# Designing a minibinder against eukaryotic translation elongation factor 1 epsilon-1

Target sequence: MAAAAELSLLEKSLGLSKGNKYSAQGERQIPVLQTNNGPSLTGLTTIAAHLVKQANKEYLLGSTAEEKAIVQQWLEYRVTQVDGHSSKNDIHTLLKDLNSYLEDKVYLTGYNFTLADILLYYGLHRFIVDLTVQEKEKYLNVSRWFCHIQHYPGIRQHLSSVVFIKNRLYTNSH

Starting binder: SEEEELERRVERRAEEATRKFGDEFDLSYEEAYELFKIIVRVLLRNKMFSFELAYTIMRRLAQ

Predicted structure:
């Protein structure tokens, strides 16, 4: 998904009614937002944090210092590891690690829904949509988390819904 | 224990990060050190630690 399209999707998920216009910088097409009364904002993480504050939803950045650090870590993971992948074959290492991380967690911070969940969901969507049933079972915790986020109010919108077999999300595969 | 080993690594890396970067923030040395410990612990638990990433996160938390 192009960065400008994703940021528009994020604007809608946050309840922002006014659409921003984004430009792109360099070969990597890094998004840039020109603000009315300040410097331009460059990069998905910086712009997304700005939109969260604009929506008066700063709690999505985490409540405690620990939660804020976890959110920022996953936003950097999204930008450096997920967005850096051009090959679908390399994504399975990332999914294995994420699956282990999510074993005892509802959300990336543990118990609270944050911007990290939203942006990682958007960044992984193109990979998860192409998983086989067997791969979804292999990455059971990722599948559970992704299924939960895609049904979170206002998040999926026009993105395709990924089908999961619910009884397999809550049982051990052989 | 693994928790004691983790905490020793956290303290060592956080002290080094504070010496390297602490002056750049409007915080006392103690405040910067405590915040770096939190950041370093998160990153080490997720096997993602680097001084660059710790600094990046610190910059965002201190804004």
């Amino acid at each position: 998904m192009a960065a400008a399209a994703e940021l528009s999707l994020l604007e809608k998920s946050l309840g922002l009614s006014k659409g921003n216009k984004y430009s792109a910088q360099g070969e990597r097409q890094i998004p840039v937002l020109q603000t009315n009364n300040g410097p331009s904002l460059t990069g998905l993480t910086t712009i997304a944090a700005h939109l969260v504050k604009q929506a008066n939803k700063e709690y999505l950045l985490g409540s405690t210092a620990e939660e804020k650090a976890i959110v920022q870590q996953w936003l950097e993971y999204r930008v450096t590891q997920v967005d850096g992948h051009s090959s679908k074959n390399d994504i399975h290492t990332l999914l294995k690690d994420l699956n282990s991380y999510l074993e005892d967690k509802v959300y990336l911070t543990g118990y609270n829904f944050t911007l990290a969940d939203i942006l990682l969901y958007y960044g992984l969507h193109r990979f998860i949509v192409d998983l086989t049933v067997q791969e979804k079972e292999k990455y059971l915790n990722v599948s559970r988390w992704f299924c939960h986020i895609q049904h979170y109010p206002g998040i999926r919108q026009h993105l395709s819904s990924v089908v999961f077999i619910k009884n397999r999300l809550y049982t051990n595969s052989h | 224990s693994e928790e004691e080993e983790l905490e020793r690594r956290v303290e060592r890396r956080a002290e080094e990060a504070t010496r390297k970067f602490g002056d750049e923030f409007d915080l006392s040395y103690e405040e910067a050190y405590e915040l770096f410990k939190i950041i370093v612990r998160v990153l080490l638990r997720n096997k993602m630690f680097s001084f660059e990433l710790a600094y990046t996160i610190m910059r965002r938390l201190a804004q």

All structures and binding outcomes here are computed predictions, and none comes from an assay.

## V42S/L43Q

In the binder's second helix, Val42 rests against target Ala69, Ile70 and Gln73, and Leu43 against Gln73. Looking at V42S/L43Q, the predicted binding verdict is strongly unfavorable. No reliable bound arrangement emerges, perhaps because polar side chains cover this largely nonpolar patch poorly.

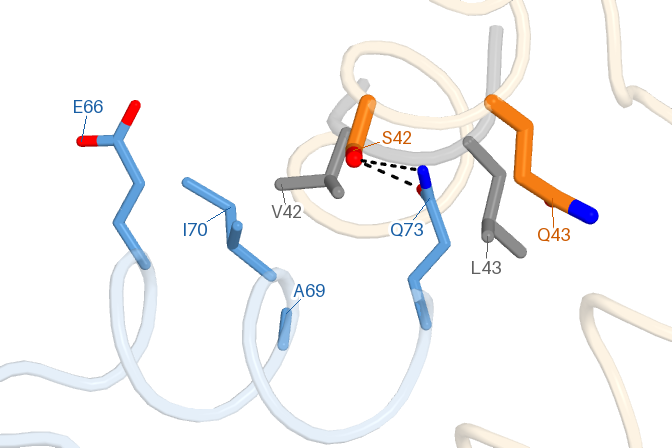
V42S/L43Q near target Glu66, Ala69, Ile70 and Gln73, with old side chains gray, new ones orange and target residues blue. Here and below, any dashes link polar atoms that lie close in one sampled model; the description keeps to bonds found in a majority of the models.

## I38V/I39V/N46D

Along the same helix, Ile38 touches target Ala65 and Glu66, Ile39 grazes Ala69, and Asn46 hydrogen-bonds to Gln73 beside Tyr101. Introducing I38V/I39V/N46D is predicted to raise binding, so this candidate becomes the parent. The replacements keep those contacts, while binder Met48 gains target Trp74 and binder Val42 loses Gln73. Smaller side chains may let the helix settle differently, but no mutation is isolated.

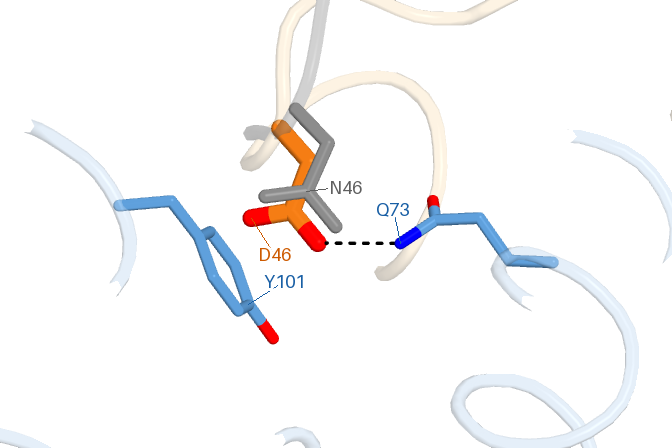
N46D with target Gln73 and Tyr101.

## L35V/V42Y/L61V

Binder Leu35, in helix 2, brushes target Ala65; Val42 meets Ala69 and Ile70; and Leu61, in helix 3, lies against Lys68 and Ala69. On this prediction, L35V/V42Y/L61V would make binding much weaker. The binder finds no convincing position. Tyrosine may crowd the valine's site, and shortening the leucines may leave gaps.

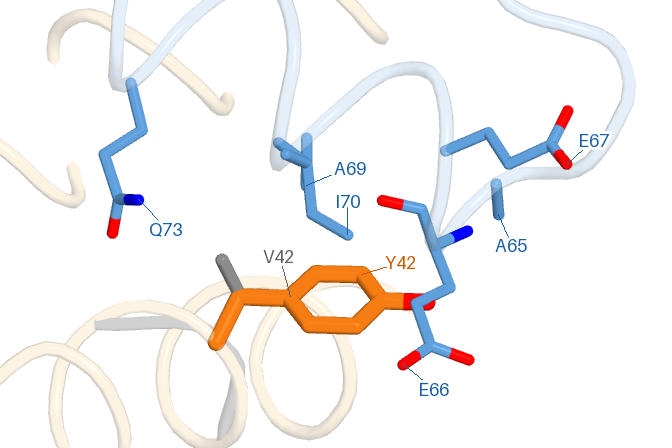
V42Y overlaid on the parent's pose, near target Ala65, Glu66, Glu67, Ala69, Ile70 and Gln73.

## L35S/V42I/T56Y

This candidate changes binder Leu35, near target Ala65; Val42, against Ala69 and Ile70; and helix 3's Thr56, against Glu76. Predicted binding after L35S/V42I/T56Y is far worse than the parent's. The complex is too uncertain to interpret, though added bulk at 42 or 56 could be responsible.

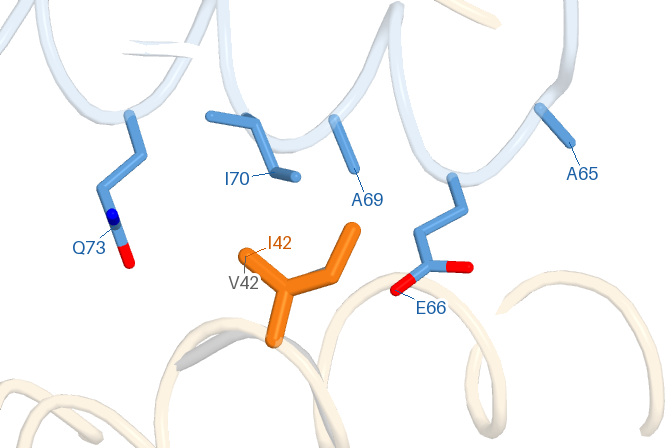
V42I overlaid on the parent's pose, near target Ala65, Glu66, Ala69, Ile70 and Gln73.

## M48E/R60K/L61M

Met48, in a binder loop, nestles against target Gln73, Trp74 and Tyr77. In helix 3, Arg60 touches target Thr45, hydrogen-bonds to Gln72 and forms a salt bridge with Glu76, while Leu61 covers Lys68 and Ala69. For M48E/R60K/L61M, the computed verdict is strongly unfavorable, and the docking is unresolved. Glutamate is plausibly costly to bury against aromatic rings, and lysine lacks arginine's hydrogen-bonding geometry.

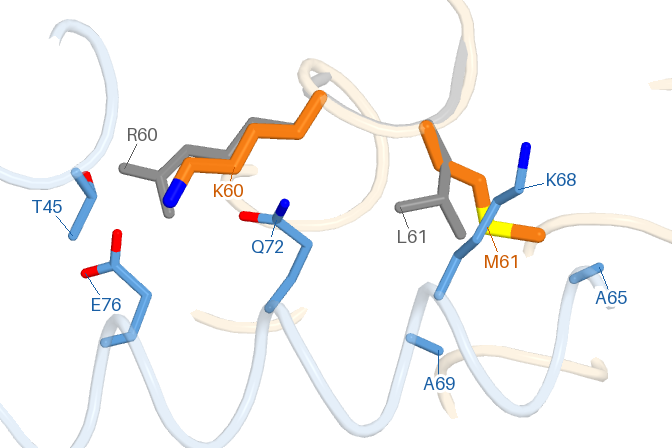
L61M and R60K overlaid on the parent's pose, near target Thr45, Ala65, Lys68, Ala69, Gln72 and Glu76.

## V42I/T56N

Binder Val42 contacts target Ala69 and Ile70, and binder Thr56 contacts Glu76. Introducing V42I/T56N is expected to lower binding sharply. Ile42 additionally reaches Glu66, but Asn56 only skims Glu76. Binder Arg60 trades its Gln72 hydrogen bond and Glu76 salt bridge for a hydrogen bond to target Thr46. Either mutation may disturb how the helices sit, so an added contact need not help.

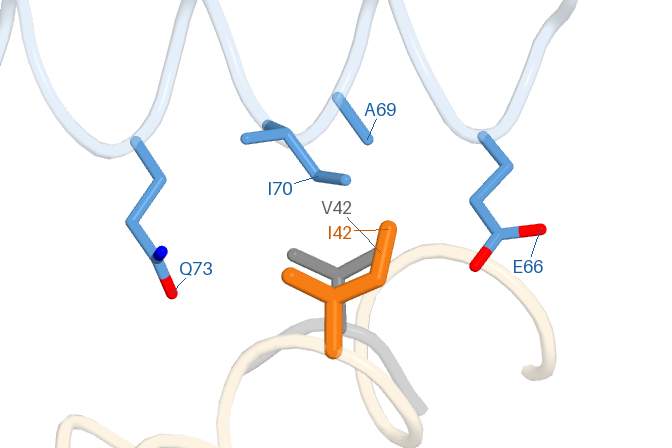
V42I with target Glu66, Ala69, Ile70 and Gln73.

## L35F/V42Y/R45E

In helix 2, Leu35 grazes target Ala65, Val42 meets Ala69 and Ile70, and Arg45 forms a salt bridge with Glu66. On this prediction, L35F/V42Y/R45E would make binding far weaker. No dependable complex appears. Besides possible aromatic crowding, the charge reversal probably turns attraction to target Glu66 into repulsion.

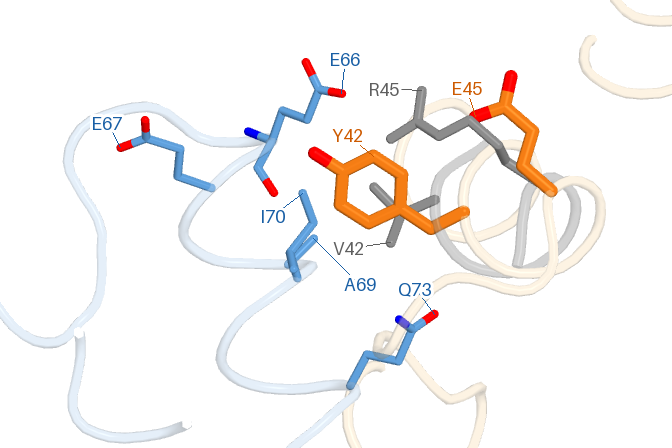
V42Y/R45E overlaid on the parent's pose, near target Glu66, Glu67, Ala69, Ile70 and Gln73.

## M48L/L61I

Binder Met48 spans target Gln73, Trp74 and Tyr77, and binder Leu61 covers Lys68 and Ala69. Modelled binding after M48L/L61I is much worse than the parent's. Leu48 keeps only Gln73, and Ile61 only Lys68. Both remain hydrophobic, which suggests that shape matters: leucine lacks methionine's reach, and isoleucine branches closer to the backbone than leucine.

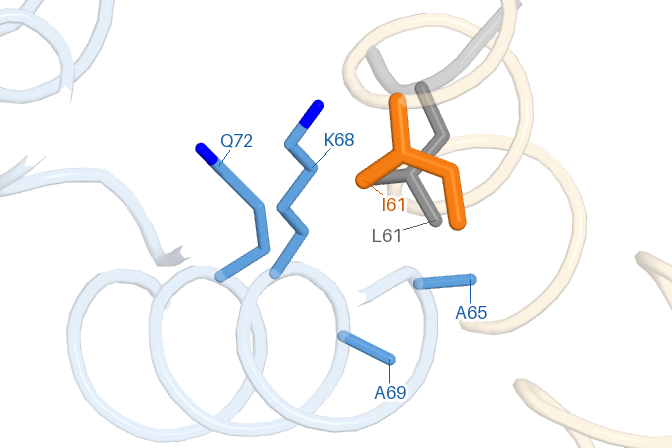
L61I with target Ala65, Lys68, Ala69 and Gln72.

## R13V/L43G

Binder Arg13, in helix 1, has no lasting target contact, while Leu43 leans on target Gln73. Looking at R13V/L43G, the predicted verdict is favorable, and both mutations carry forward. Val13 stays off the interface, Gly43 only grazes Gln73, and binder Asp46 loses its packing against Gln73 but keeps the hydrogen bond. Removing the leucine may give that glutamine room, although the contacts alone do not explain the gain.

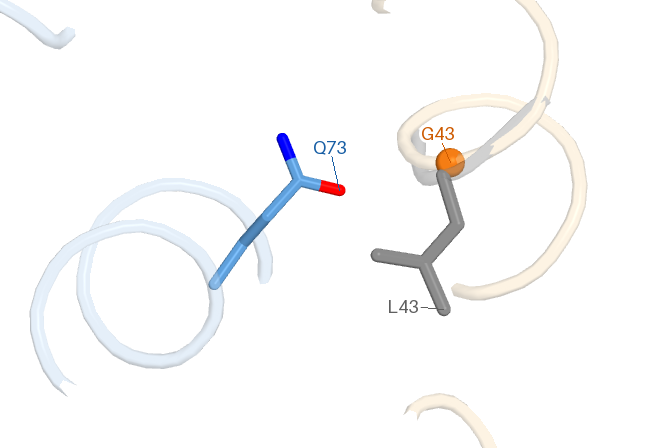
L43G with target Gln73.

## M48Q/T56H/R60N

Binder Met48 touches target Gln73, Trp74 and Tyr77; Thr56 touches Glu76; and Arg60 now lies against Thr45 and Gln72. Introducing M48Q/T56H/R60N is predicted to lower binding. Gln48 retains only Gln73, His56 disengages, Asn60 hydrogen-bonds to Gln72, and binder Leu61 loses Ala69. The hydrogen bond apparently cannot repay the lost packing.

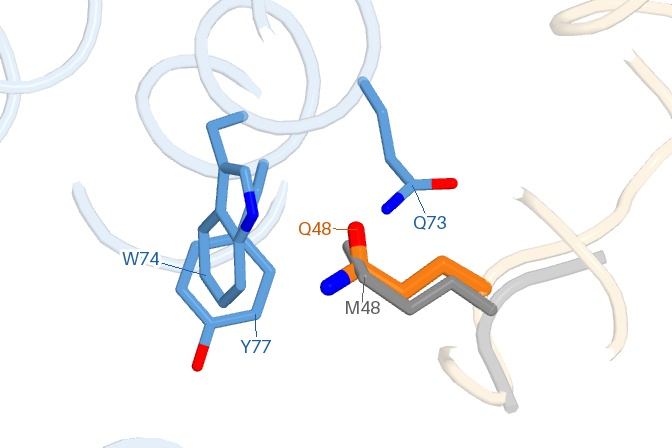
M48Q with target Gln73, Trp74 and Tyr77.

## V42T/I57N

Binder Val42 sits against target Ala69 and Ile70, and helix 3's Ile57 against Ala69, Gln72 and Gln73. On this prediction, V42T/I57N would make binding much weaker. The binder's placement becomes uncertain, possibly because both mutations put polar groups where nonpolar ones were sheltered from water.

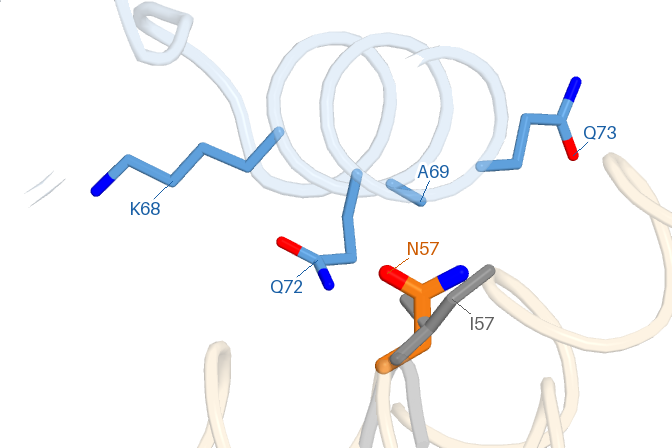
I57N with target Lys68, Ala69, Gln72 and Gln73.

## I57M/L61W

Binder Ile57 meets target Ala69, Gln72 and Gln73, and one turn along, Leu61 meets Lys68 and Ala69. Computed binding after I57M/L61W is far worse than the parent's. Met57 loses Gln73 and Trp61 loses Ala69. Longer or bulkier side chains seem to fit this stretch of target helix less closely.

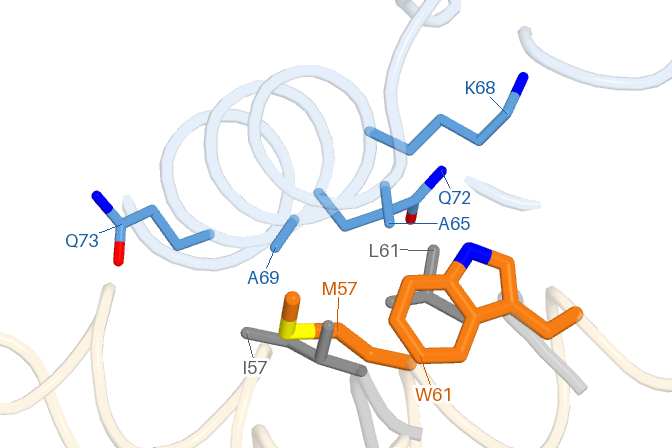
I57M/L61W with target Ala65, Lys68, Ala69, Gln72 and Gln73.

## V10A/L53T/R59K

Binder Val10 in helix 1 and Arg59 in helix 3 make no persistent target contact, while helix 3's Leu53 rests against target Glu76. For V10A/L53T/R59K, the predicted verdict is favorable, making this the parent. None of the new residues holds a target contact. Elsewhere, binder Arg41 gains a salt bridge with target Glu66, Gly43's backbone hydrogen-bonds to Gln73, and Leu61 reaches Gln72, while Ile57 loses Ala69. The benefit is probably indirect, through a shift in how the binder sits.

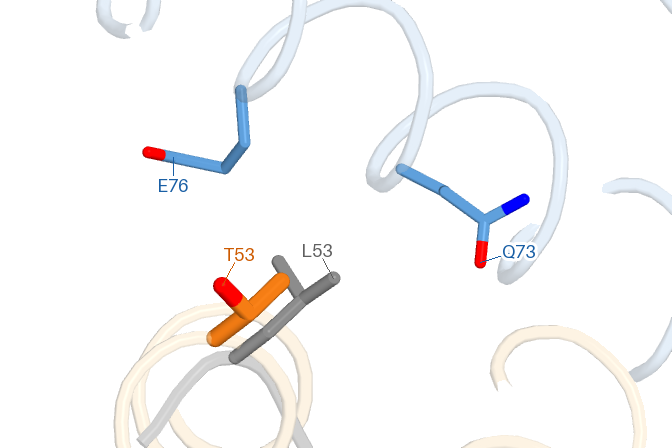
L53T with target Gln73 and Glu76.

## R45Q/L61F

Binder Arg45 pairs with target Glu66, and binder Leu61 touches Lys68, Ala69 and Gln72. Introducing R45Q/L61F is expected to lower binding substantially. Gln45 only brushes Glu66 and Phe61 loses Gln72, although binder Arg60 gains a hydrogen bond there. The missing charge and the ring's different shape could both contribute.

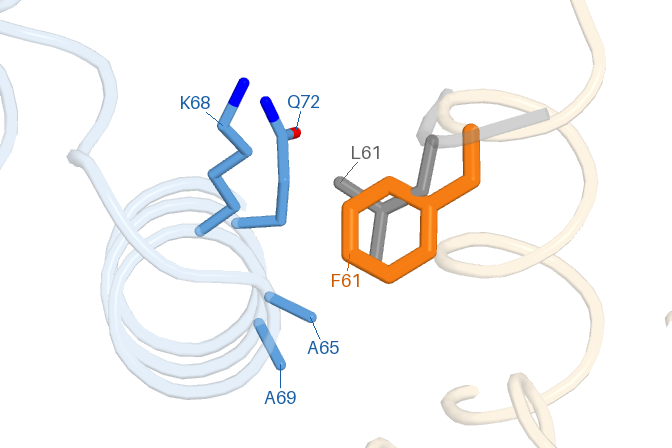
L61F with target Ala65, Lys68, Ala69 and Gln72.

## V39Y/G43N/R60L

Binder Val39 skims target Ala69, Gly43 hydrogen-bonds through its backbone to Gln73, and Arg60 lies against Gln72. On this prediction, V39Y/G43N/R60L would make binding far weaker. No trustworthy arrangement results. Bulk at 39 and 43 may hold helix 2 away, and leucine cannot offer arginine's polar interactions.

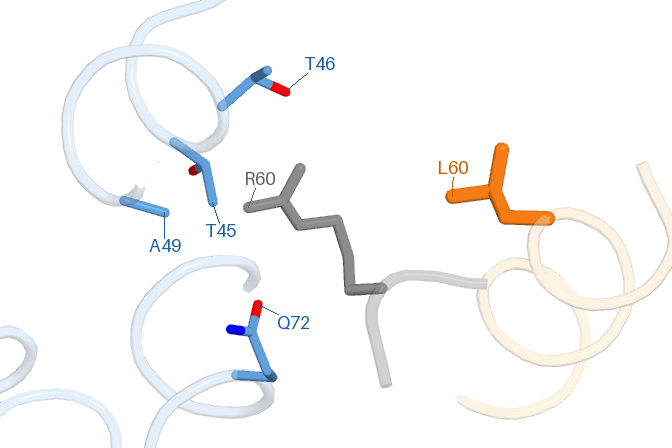
R60L overlaid on the parent's pose, near target Thr45, Thr46, Ala49 and Gln72.

## V38I/G43L/D46N

These mutations restore starting residues. Binder Val38 touches target Ala65 and Glu66, Gly43 and Asp46 hydrogen-bond to Gln73, and Asp46 also touches Tyr101. Predicted binding after V38I/G43L/D46N is much worse than the parent's. Ile38 and Asn46 keep their predecessors' contacts, but Leu43 replaces the backbone hydrogen bond with packing. Binder Arg41 loses its salt bridge and Met48 loses Trp74. New contacts from binder Val42, Ile57 and Arg60 apparently do not compensate, suggesting that the larger side chains hinder a close approach.

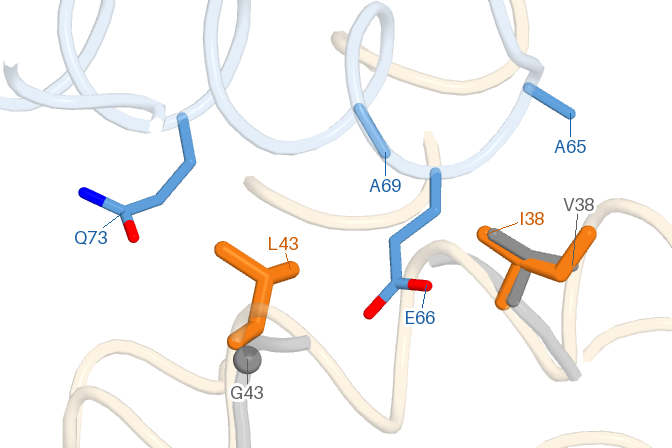
V38I/G43L with target Ala65, Glu66, Ala69 and Gln73.

## The resulting design

The best design combines I38V/I39V/N46D, R13V/L43G and V10A/L53T/R59K. Its modelled interface is confident, and its predicted binding is far better than the starting binder's.

Final sequence: SEEEELERRAERVAEEATRKFGDEFDLSYEEAYELFKVVVRVGLRDKMFSFETAYTIMKRLAQ

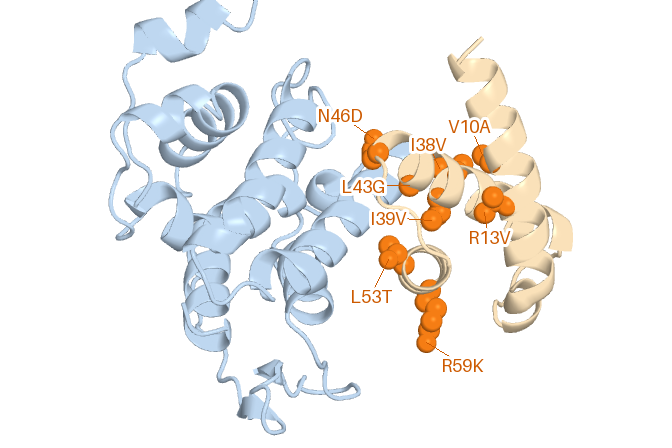
The final complex, with the target pale blue, the binder pale orange and side chains that differ from the start as orange spheres.

## What this target wants

Because mutations always came in groups, preferences at single positions remain inferences. The predictions favor compact nonpolar binder residues along the target helix: Val38 against Ala65 and Glu66, Val42 against Ile70, Ile57 against Gln72 and Gln73, and Leu61 against Lys68, Ala69 and Gln72. The binder's loop appears to need the long, flexible Met48 to reach target Trp74 and Tyr77.

Around this core, they favor positive charge at binder 41 and 45 facing target Glu66, and binder Arg60 beside Gln72. Target Gln73 is best met by the backbone of a glycine at 43 and by an aspartate at 46, which also touches target Tyr101.

The predictions argue against polar replacements at binder 42, 48 and 57, extra bulk at 42, 43 and 61, and removing the charge at 45. Even conservative swaps deserve caution, since every candidate that altered binder Val42, Met48, Thr56, Ile57, Arg60 or Leu61 is predicted to bind less well than its parent.